Antibody Fv design against COP9 signalosome subunit 3

The target is COP9 signalosome complex subunit 3 (csn3) from Dictyostelium discoideum.

Target sequence: AFKKYKKAIEAFKFVITAPASALSAITVEAYKKYLIVYLIQFGSVQHFPKCTPAVVQRNIKSHCKPYTEFVQSFSNGNINDIMNKASSGAEFFQKDSNWGLVKLSIKSTYRRNIKKLTQTFMTLSINDIAEKVSLPKAKAEQFVLKMIEEGEIFATINQKDGMVTFDECFE

Starting Fv, with heavy (HC) and light (LC) chains each numbered sequentially: VH: EVQLVQSGAEVKKPGESLKISCKGSGYSFTDYWLGWVRQMPGKGLDWIGIIYPGDSDTRYSPSFQGQVTMSVDKSITTAYLQWNSLKASDTAMYYCARLDFFSYGAFDIWGQGTLVTVSS VL: DIQMTQSPSSLSASVGDRVTITCRASQGISSYLAWYQQKPEKAPKSLIYAASSLQSGVPSRFSGSGSGTDFTLTISSLQPEDFATYYCQQYNSYPLTFGQGTKLEIK

Backbone model:
């Protein structure tokens, strides 16, 4: 993933790190989005921005439990654990109008995992890719084709045997 | 409440055109694949295809490729299935159904169906 | 294409019975298998995805199992509202394909 969300992350950081004597609703909302968007952008978890006020750190966890549990699942687990945490928190994410971001973070993880395969292997079948990233074969193929079309990966698919050959690219 | 509401029954003659609709409500229409399934009288279920309303990406069953056209109008959260020239063999119940996000291919919500009758 | 074959094609059972319906894929589909219930003149209703995961609102008397090519749907204690036709569907590969159906009738 490119630096698509960098400006949004910095804006959320400004809200979260602002001097405060009490936890505000605006800070809680910013933190929820920060957690997910950071994950989308960097593929890793950073629970608190540098210089987050102590009052925020102390009080925010009770307001954001489904979000912190969801992003934490990316540190420990495979896709199955991530999907379980998304499902258990779905009601909260939908109520907050953040379900779209949650789904996008999951899709970005599949794309990131597929891209890692192109850096490790010279060739894999669609079946191999699907198994390694825990997707149905049809969906794995859709991801690979879309990633080729968008220039995210460079590969050729042999339609007869389903073998994918990963190419190097300079641009 | 998540719902898919389909257009009413159609009685047509061979060679006529037809466009039936499926309106989604209660969910983010552009975030889920939507599928069409045919059920001929007294028969099982046949997958026609799936469409992603977000970008109109489509996947057709080979049996239906070139026979029908799927489309969406995301401004009114409505999907369409269209024939340019109906045949008597198109007589069937047609369902739209939403793919579950987590399953990547299992349907979770079904429309009530549109009966299409094509007879001379 | 992956062909899905259900057994039996029809079944008679009494309220309270334990019912098992099987579905066999012509190729391995891992656990990418769904089950649907359809009553006469009604749209299908989704029961199970991923071979064994219950859809929201589906009674716990329904369960699914299997992986690879052989799958089962079990109803642990049949209720009057369970008399219907049941379909399996694979979603590992395109085209998505359904079994031919199993009609469950009152005995």
């Amino acid at each position: 993933a490119f630096k698509k969300y960098k400006k949004a992350i910095e804006a959320f950081k400004f809200v979260i790190t602002a001097p405060a004597s009490a936890l505000s609703a605006i800070t809680v909302e910013a933190y929820k989005k920060y957690l997910i968007v950071y994950l989308i952008q960097f593929g890793s978890v950073q629970h608190f921005p540098k210089c987050t006020p102590a009052v925020v750190q102390r009080n925010i966890k009770s307001h954001c439990k489904p979000y912190t549990e969801f992003v934490q699942s990316f540190s420990n687990g495979n896709i199955n654990d991530i999907m379980n945490k998304a499902s258990s928190g779905a009601e909260f994410f939908q109520k907050d109008s953040n379900w779209g971001l949650v789904k996008l973070s999951i899709k970005s993880t599949y794309r990131r995992n597929i891209k890692k395969l192109t850096q490790t292997f010279m060739t894999l079948s669609i079946n191999d890719i699907a198994e390694k990233v825990s997707l149905p074969k049809a969906k794995a193929e859709q991801f690979v084709l879309k990633m080729i079309e968008e220039g995210e990966i460079f590969a050729t698919i042999n339609q007869k045997d389903g073998m994918v050959t990963f190419d190097e690219c300079f641009e | 409440e998540v719902q898919l509401v389909q257009s009413g029954a159609e009685v047509k003659k061979p060679g006529e055109s037809l466009k039936i609709s499926c309106k989604g409500s209660g969910y983010s229409f552009t975030d889920y694949w939507l599928g069409w399934v045919r059920q001929m009288p007294g028969k099982g279920l046949d997958w026609i295809g799936i469409i992603y309303p977000g970008d109109s990406d489509t996947r057709y069953s080979p049996s239906f490729q070139g026979q029908v056209t799927m489309s969406v109008d995301k401004s009114i959260t409505t999907a369409y299935l269209q024939w340019n020239s109906l045949k008597a063999s198109d007589t069937a119940m047609y369902y739209c159904a939403r793919l579950d996000f987590f399953s990547y291919g299992a349907f979770d919500i079904w429309g009530q169906g549109t009966l299409v009758t094509v007879s001379s | 294409d992956i062909q899905m074959t259900q057994s039996p094609s029809s079944l008679s059972a009494s309220v309270g019975d334990r019912v098992t319906i099987t579905c066999r894929a012509s190729q391995g589909i891992s656990s990418y298998l769904a089950w649907y219930q359809q009553k006469p003149e009604k749209a299908p209703k989704s029961l199970i995805y991923a071979a064994s995961s219950l859809q929201s609102g589906v009674p716990s008397r329904f369960s699914g199992s299997g992986s690879g090519t052989d799958f089962t749907l079990t109803i642990s204690s049949l209720q009057p509202e369970d008399f219907a036709t049941y379909y399996c569907q694979q979603y590992n590969s395109y085209p998505l394909t359904f079994g031919q159906g199993t009609k469950l009738e009152i005995k």

Every structure and outcome here is a prediction, and none comes from a measurement.

Step 1. The changes are D to G at HC position 100 and S to D at HC position 103, and the design scores above the starting Fv. In this loop, CDR-H3, HC S103 only grazes target P136, whereas HC D103 forms a salt bridge with target K103. Neither residue at HC position 100 makes a lasting contact. The pose shifts: HC F101 takes over from HC F102 against target A86 and W99, and HC Y52 loses its hydrogen bond to target K107. The new charge pair is a plausible source of the gain, though the changes are not tested separately. Both are kept in the baseline, the best design so far.

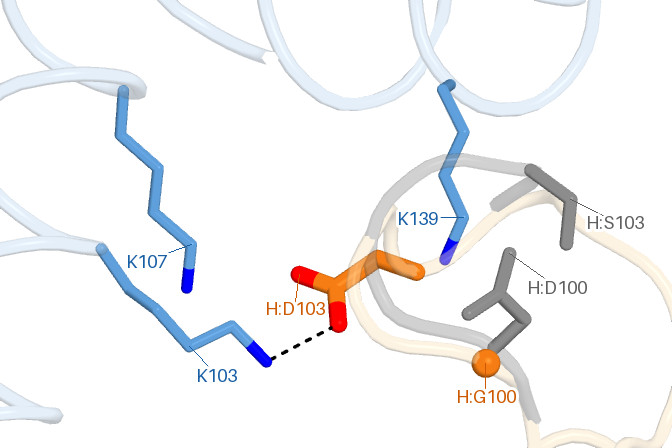
HC S103 to D and D100 to G beside target K103, K107 and K139, with the old binder laid onto the new pose, old side chains gray, new ones orange and target residues blue. Throughout, dashed lines are the polar contacts of just the one model drawn; a bond that most other predictions lack is treated as absent in the text.

Step 2. With G to D at HC position 100 and G to S at HC position 105, the design ranks about level with the baseline. Neither position holds a target contact before or after, and HC F101 loses its packing against target M83. Since restoring the aspartate carries no evident cost here, glycine is probably not what matters in step 1. The baseline stays.

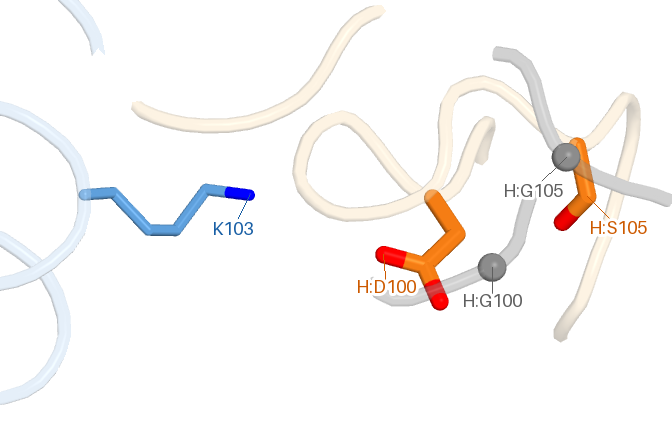
HC G100 to D and G105 to S, with target K103.

Step 3. G to D at HC position 100, paired with F to L at HC position 102, is superior by the score. Leucine rests against target M83 as phenylalanine does, both being nonpolar partners suited to methionine. The gains lie further along the loop, where HC D103 adds a backbone hydrogen bond with target K139 and HC Y104 bonds to the backbone of target S134. The loop may be seated better, but neither change can be credited alone. Both enter the baseline.

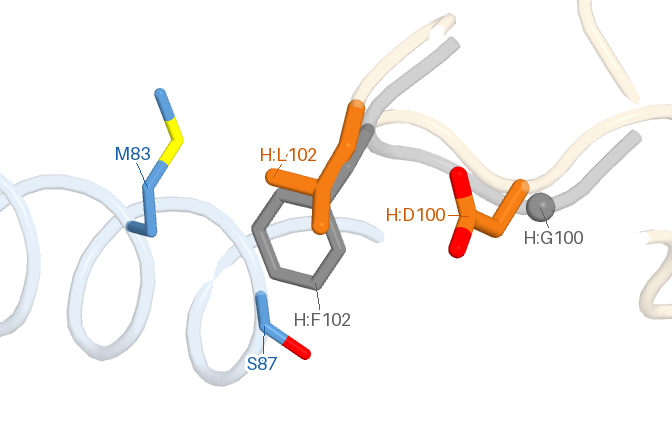
HC F102 to L and G100 to D, with target M83 and S87.

Step 4. Changing S to T at HC position 28 and L to F at HC position 102 leaves the score about the same. HC position 28 stays free of the target, and the ring at HC position 102 meets target M83 as leucine does. That site appears to accept either side chain. Neither change is kept.

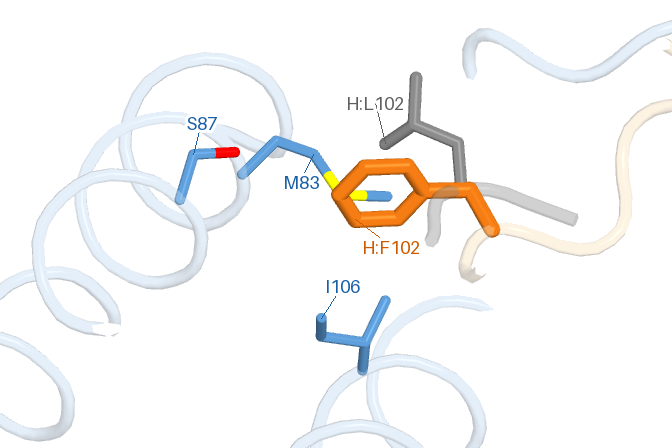
HC L102 to F, with target M83, S87 and I106.

Step 5. A single change, L to W at HC position 102, ranks lower than the baseline. Tryptophan still lies against target M83, but hydrogen bonds from HC Y32 to target Q94 and from HC Y104 to target Y110 disappear, as does the packing of HC F101 against target S87. New salt bridges from HC D55 and D57 to target K146, and contact between HC W33 and target Q142, do not compensate. The larger indole probably nudges the surrounding loops out of place. Leucine stays.

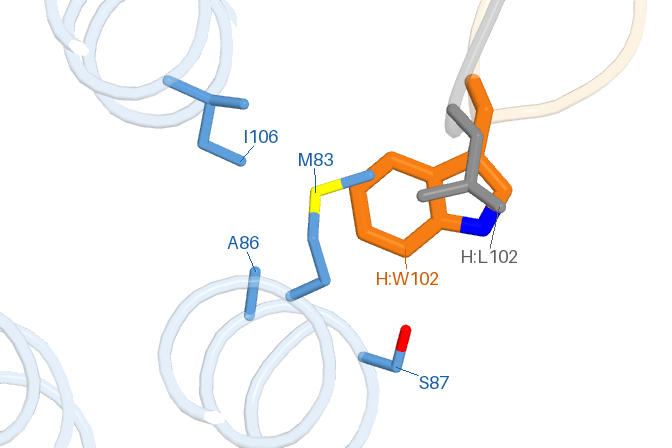
HC L102 to W, with target M83, A86, S87 and I106.

Step 6. The design with S to R at HC position 28 and L to F at HC position 102 scores above the baseline and replaces it. HC F102 reaches target I106 as well as M83, HC F101 settles against target V102 and K103, and HC D103 gains a salt bridge with target K107. HC Y32 loses its bond to target Q94, and HC F101 leaves target S87. Only arginine in place of threonine separates this design from step 4, yet it makes no lasting contact, so its effect is presumably indirect.

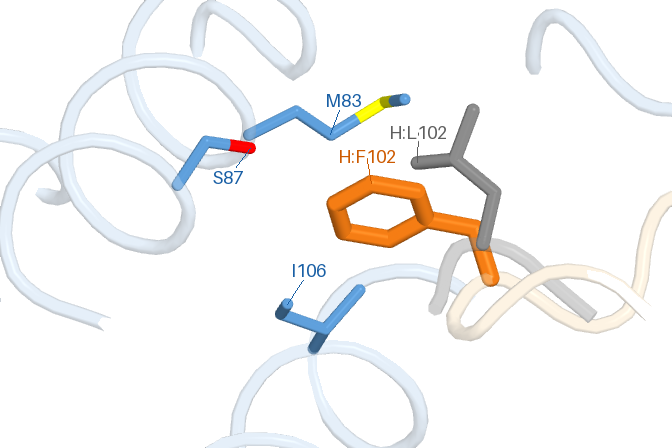
HC L102 to F beside target M83, S87 and I106.

Step 7. R to S at HC position 28 with D to E at HC position 100 scores far below the baseline. Neither position engages the target, but the adjoining phenylalanines rearrange. HC F101 gives up target W99, V102 and its backbone hydrogen bond with K103, and picks up target M83, while HC F102 gains target W99 and K103. As the loop tolerates both glycine and aspartate at HC position 100, the longer glutamate may distort it, although losing the arginine could contribute. Both changes are dropped.

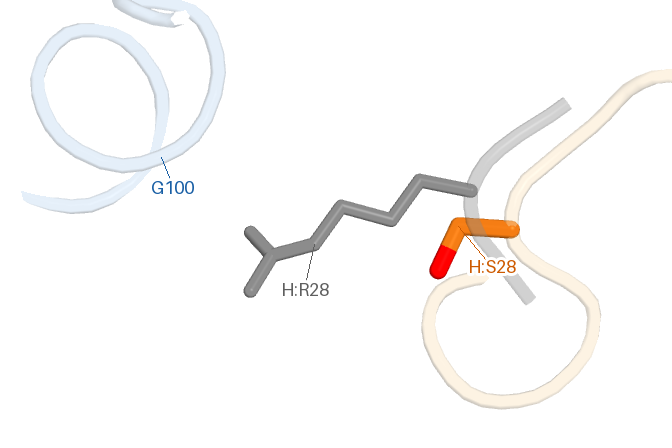
HC R28 to S, with target G100.

Step 8. When R to S at HC position 28 accompanies L to E at HC position 99, the design ranks far lower. Neither original residue has a lasting target contact, and the new complex cannot be placed reliably, so there are no new contacts to read. One possibility is that a charge replacing leucine at the base of CDR-H3 unsettles the loop. The baseline is unchanged.

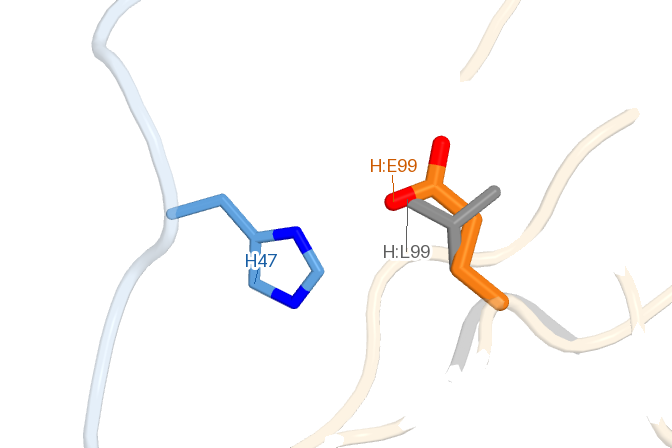
HC L99 to E, with target H47 and the old binder laid onto the new pose.

Step 9. D to T at HC position 31 and W to Y at HC position 33 are together inferior by the score. Threonine retains the backbone hydrogen bond with target K103. Where HC W33 only brushes target K139 and Q142, tyrosine hydrogen-bonds to Q142, and HC D57 now does too. However, HC F101 loses its packing against target V102. Added polar bonds, which compete with water, may be worth less than that nonpolar contact. Neither change goes forward.

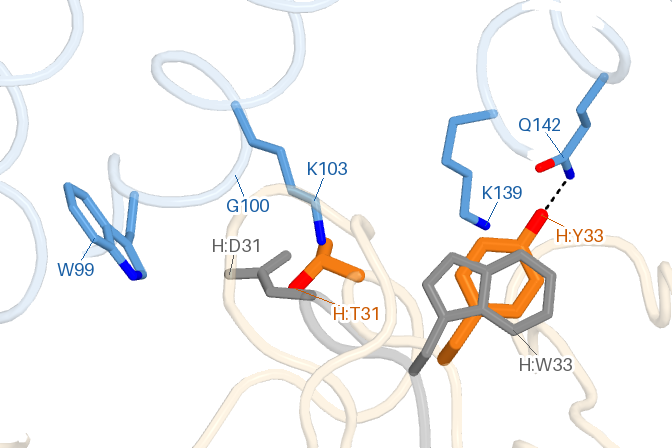
HC D31 to T and W33 to Y, with target W99, G100, K103, K139 and Q142.

Step 10. Combining R to S at HC position 28 with G to D at HC position 54 gives a design that ranks slightly higher. Neither position has a persistent target contact in either form, so the contacts do not explain the small gain. The arginine is evidently dispensable in this setting. Both changes join the baseline.

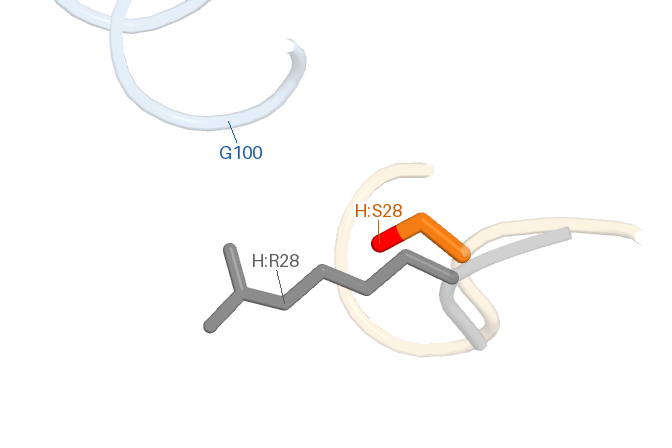
HC R28 to S beside target G100.

Step 11. After D to E at HC position 31 and D to G at HC position 54, the score is essentially unchanged. HC E31 keeps the backbone hydrogen bond with target K103 and leans against target G100, whose backbone the aspartate hydrogen-bonds to. HC position 54 remains unengaged, and HC Y104 loses contact with target M83. Either acidic residue seems acceptable at HC position 31. The baseline stands.

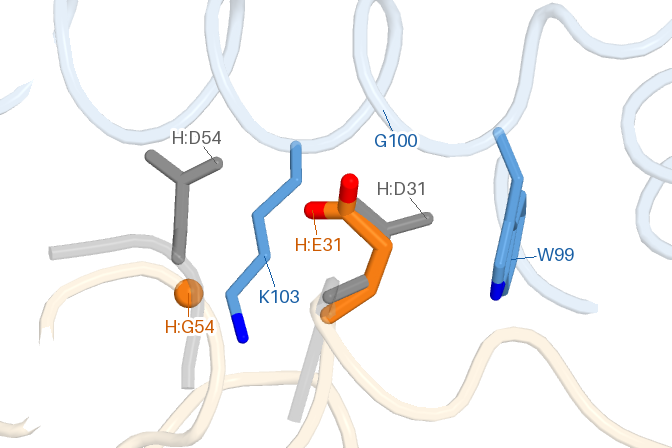
HC D31 to E and D54 to G, with target W99, G100 and K103.

Step 12. R to Y at HC position 59 plus A to Y at HC position 106 scores slightly above the baseline. HC Y59 lies against target Q142 as the arginine does, while HC position 106 has no lasting target contact either way. A neutral ring may suit this lysine-rich part of the target better than a positive charge, or HC Y106 may brace CDR-H3; the contacts do not settle the matter. Both are carried forward.

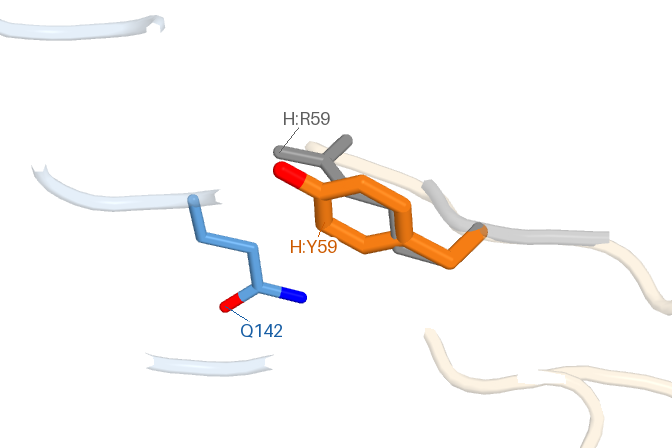
HC R59 to Y, with target Q142.

Step 13. With D to Y at HC position 54 and I to Y at HC position 109, the design is slightly inferior by the score. None of the old or new side chains holds on to the target, leaving the small loss unexplained. Neither tyrosine is kept.

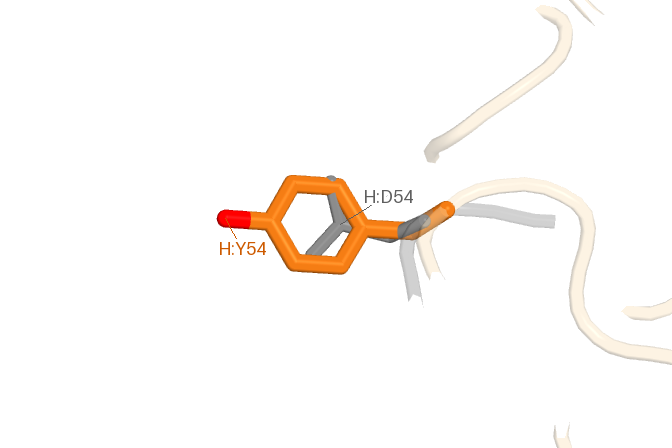
HC D54 to Y, with no target residue near enough to draw.

Step 14. The changes are D to G at HC position 54, L to E at HC position 99 and I to Y at HC position 109, and the result falls far below the baseline in score. Of the original residues, only HC L99 reaches the target, just skimming K139, and the variant has no dependable pose. Glutamate at HC position 99 is the change shared with step 8, making it the likeliest cause in both. All three are discarded.

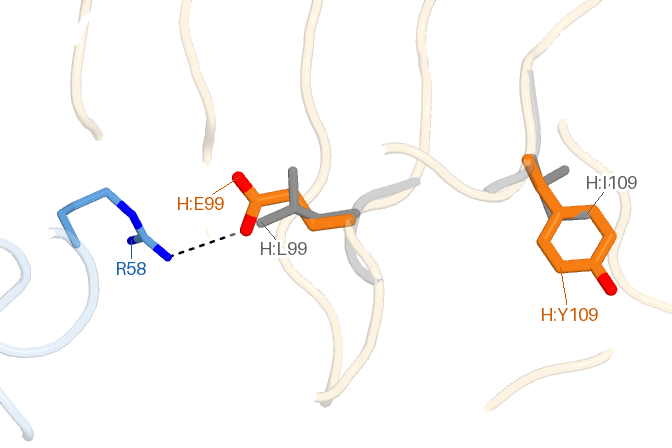
HC L99 to E and I109 to Y, with target R58 and the old binder laid onto the new pose.

Step 15. A design carrying D to G at HC position 54, I to Y at HC position 109 and L to Y at LC position 96 ranks lower. The HC positions stay free of the target, and LC Y96 adds only a glancing touch on target K139. The ring may crowd the junction between HC and LC, though its effect cannot be separated from the other changes. The baseline is retained.

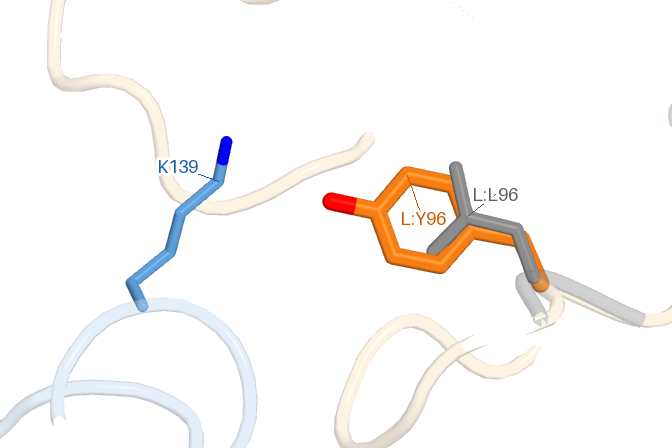
LC L96 to Y, with target K139.

The best design overall comes from step 12: VH: EVQLVQSGAEVKKPGESLKISCKGSGYSFTDYWLGWVRQMPGKGLDWIGIIYPDDSDTYYSPSFQGQVTMSVDKSITTAYLQWNSLKASDTAMYYCARLDFFDYGYFDIWGQGTLVTVSS VL: DIQMTQSPSSLSASVGDRVTITCRASQGISSYLAWYQQKPEKAPKSLIYAASSLQSGVPSRFSGSGSGTDFTLTISSLQPEDFATYYCQQYNSYPLTFGQGTKLEIK

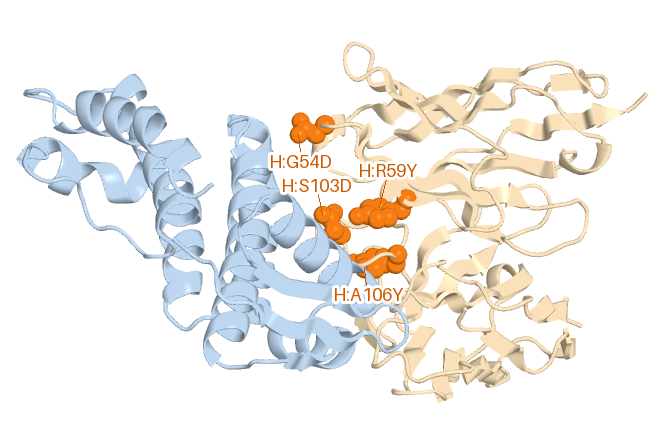
The final complex, with the target pale blue, the binder pale orange and side chains that differ from the start as orange spheres.

This design ranks far higher than the starting Fv, and its interface is predicted with confidence. It differs from the start by HC D54, Y59, D103 and Y106.

The predictions favor a CDR-H3 that lays nonpolar side chains on the target's helices and offers an acid to a nearby lysine. HC F101 covers target W99, V102 and K103. HC F102 meets target M83, A86 and I106, and leucine also serves at that position. HC D103 pairs with target K103, while HC Y104 uses its ring against target M83, L135 and P136 and hydrogen-bonds to target Y110.

Around this core, the models favor aromatic and hydrogen-bonding residues. HC position 31 takes either acid beside target G100 and K103, HC Y32 engages target W99, and HC Y59 rests against target Q142. LC Y32 covers target L135 and P136, LC N92 bonds to the backbone of target K137 and A138, and LC Y94 contacts target A138, K139 and Q142. These LC residues, like HC Y32, F101 and Y104, are never varied, so the case for them rests on modelled contacts alone.

The predictions disfavor tryptophan at HC position 102 and, on the evidence of combined changes, glutamate at HC position 99 or 100 and the pairing of HC T31 with Y33. They favor keeping leucine and a short side chain at HC positions 99 and 100, probably to preserve the shape of the loop that carries the interface.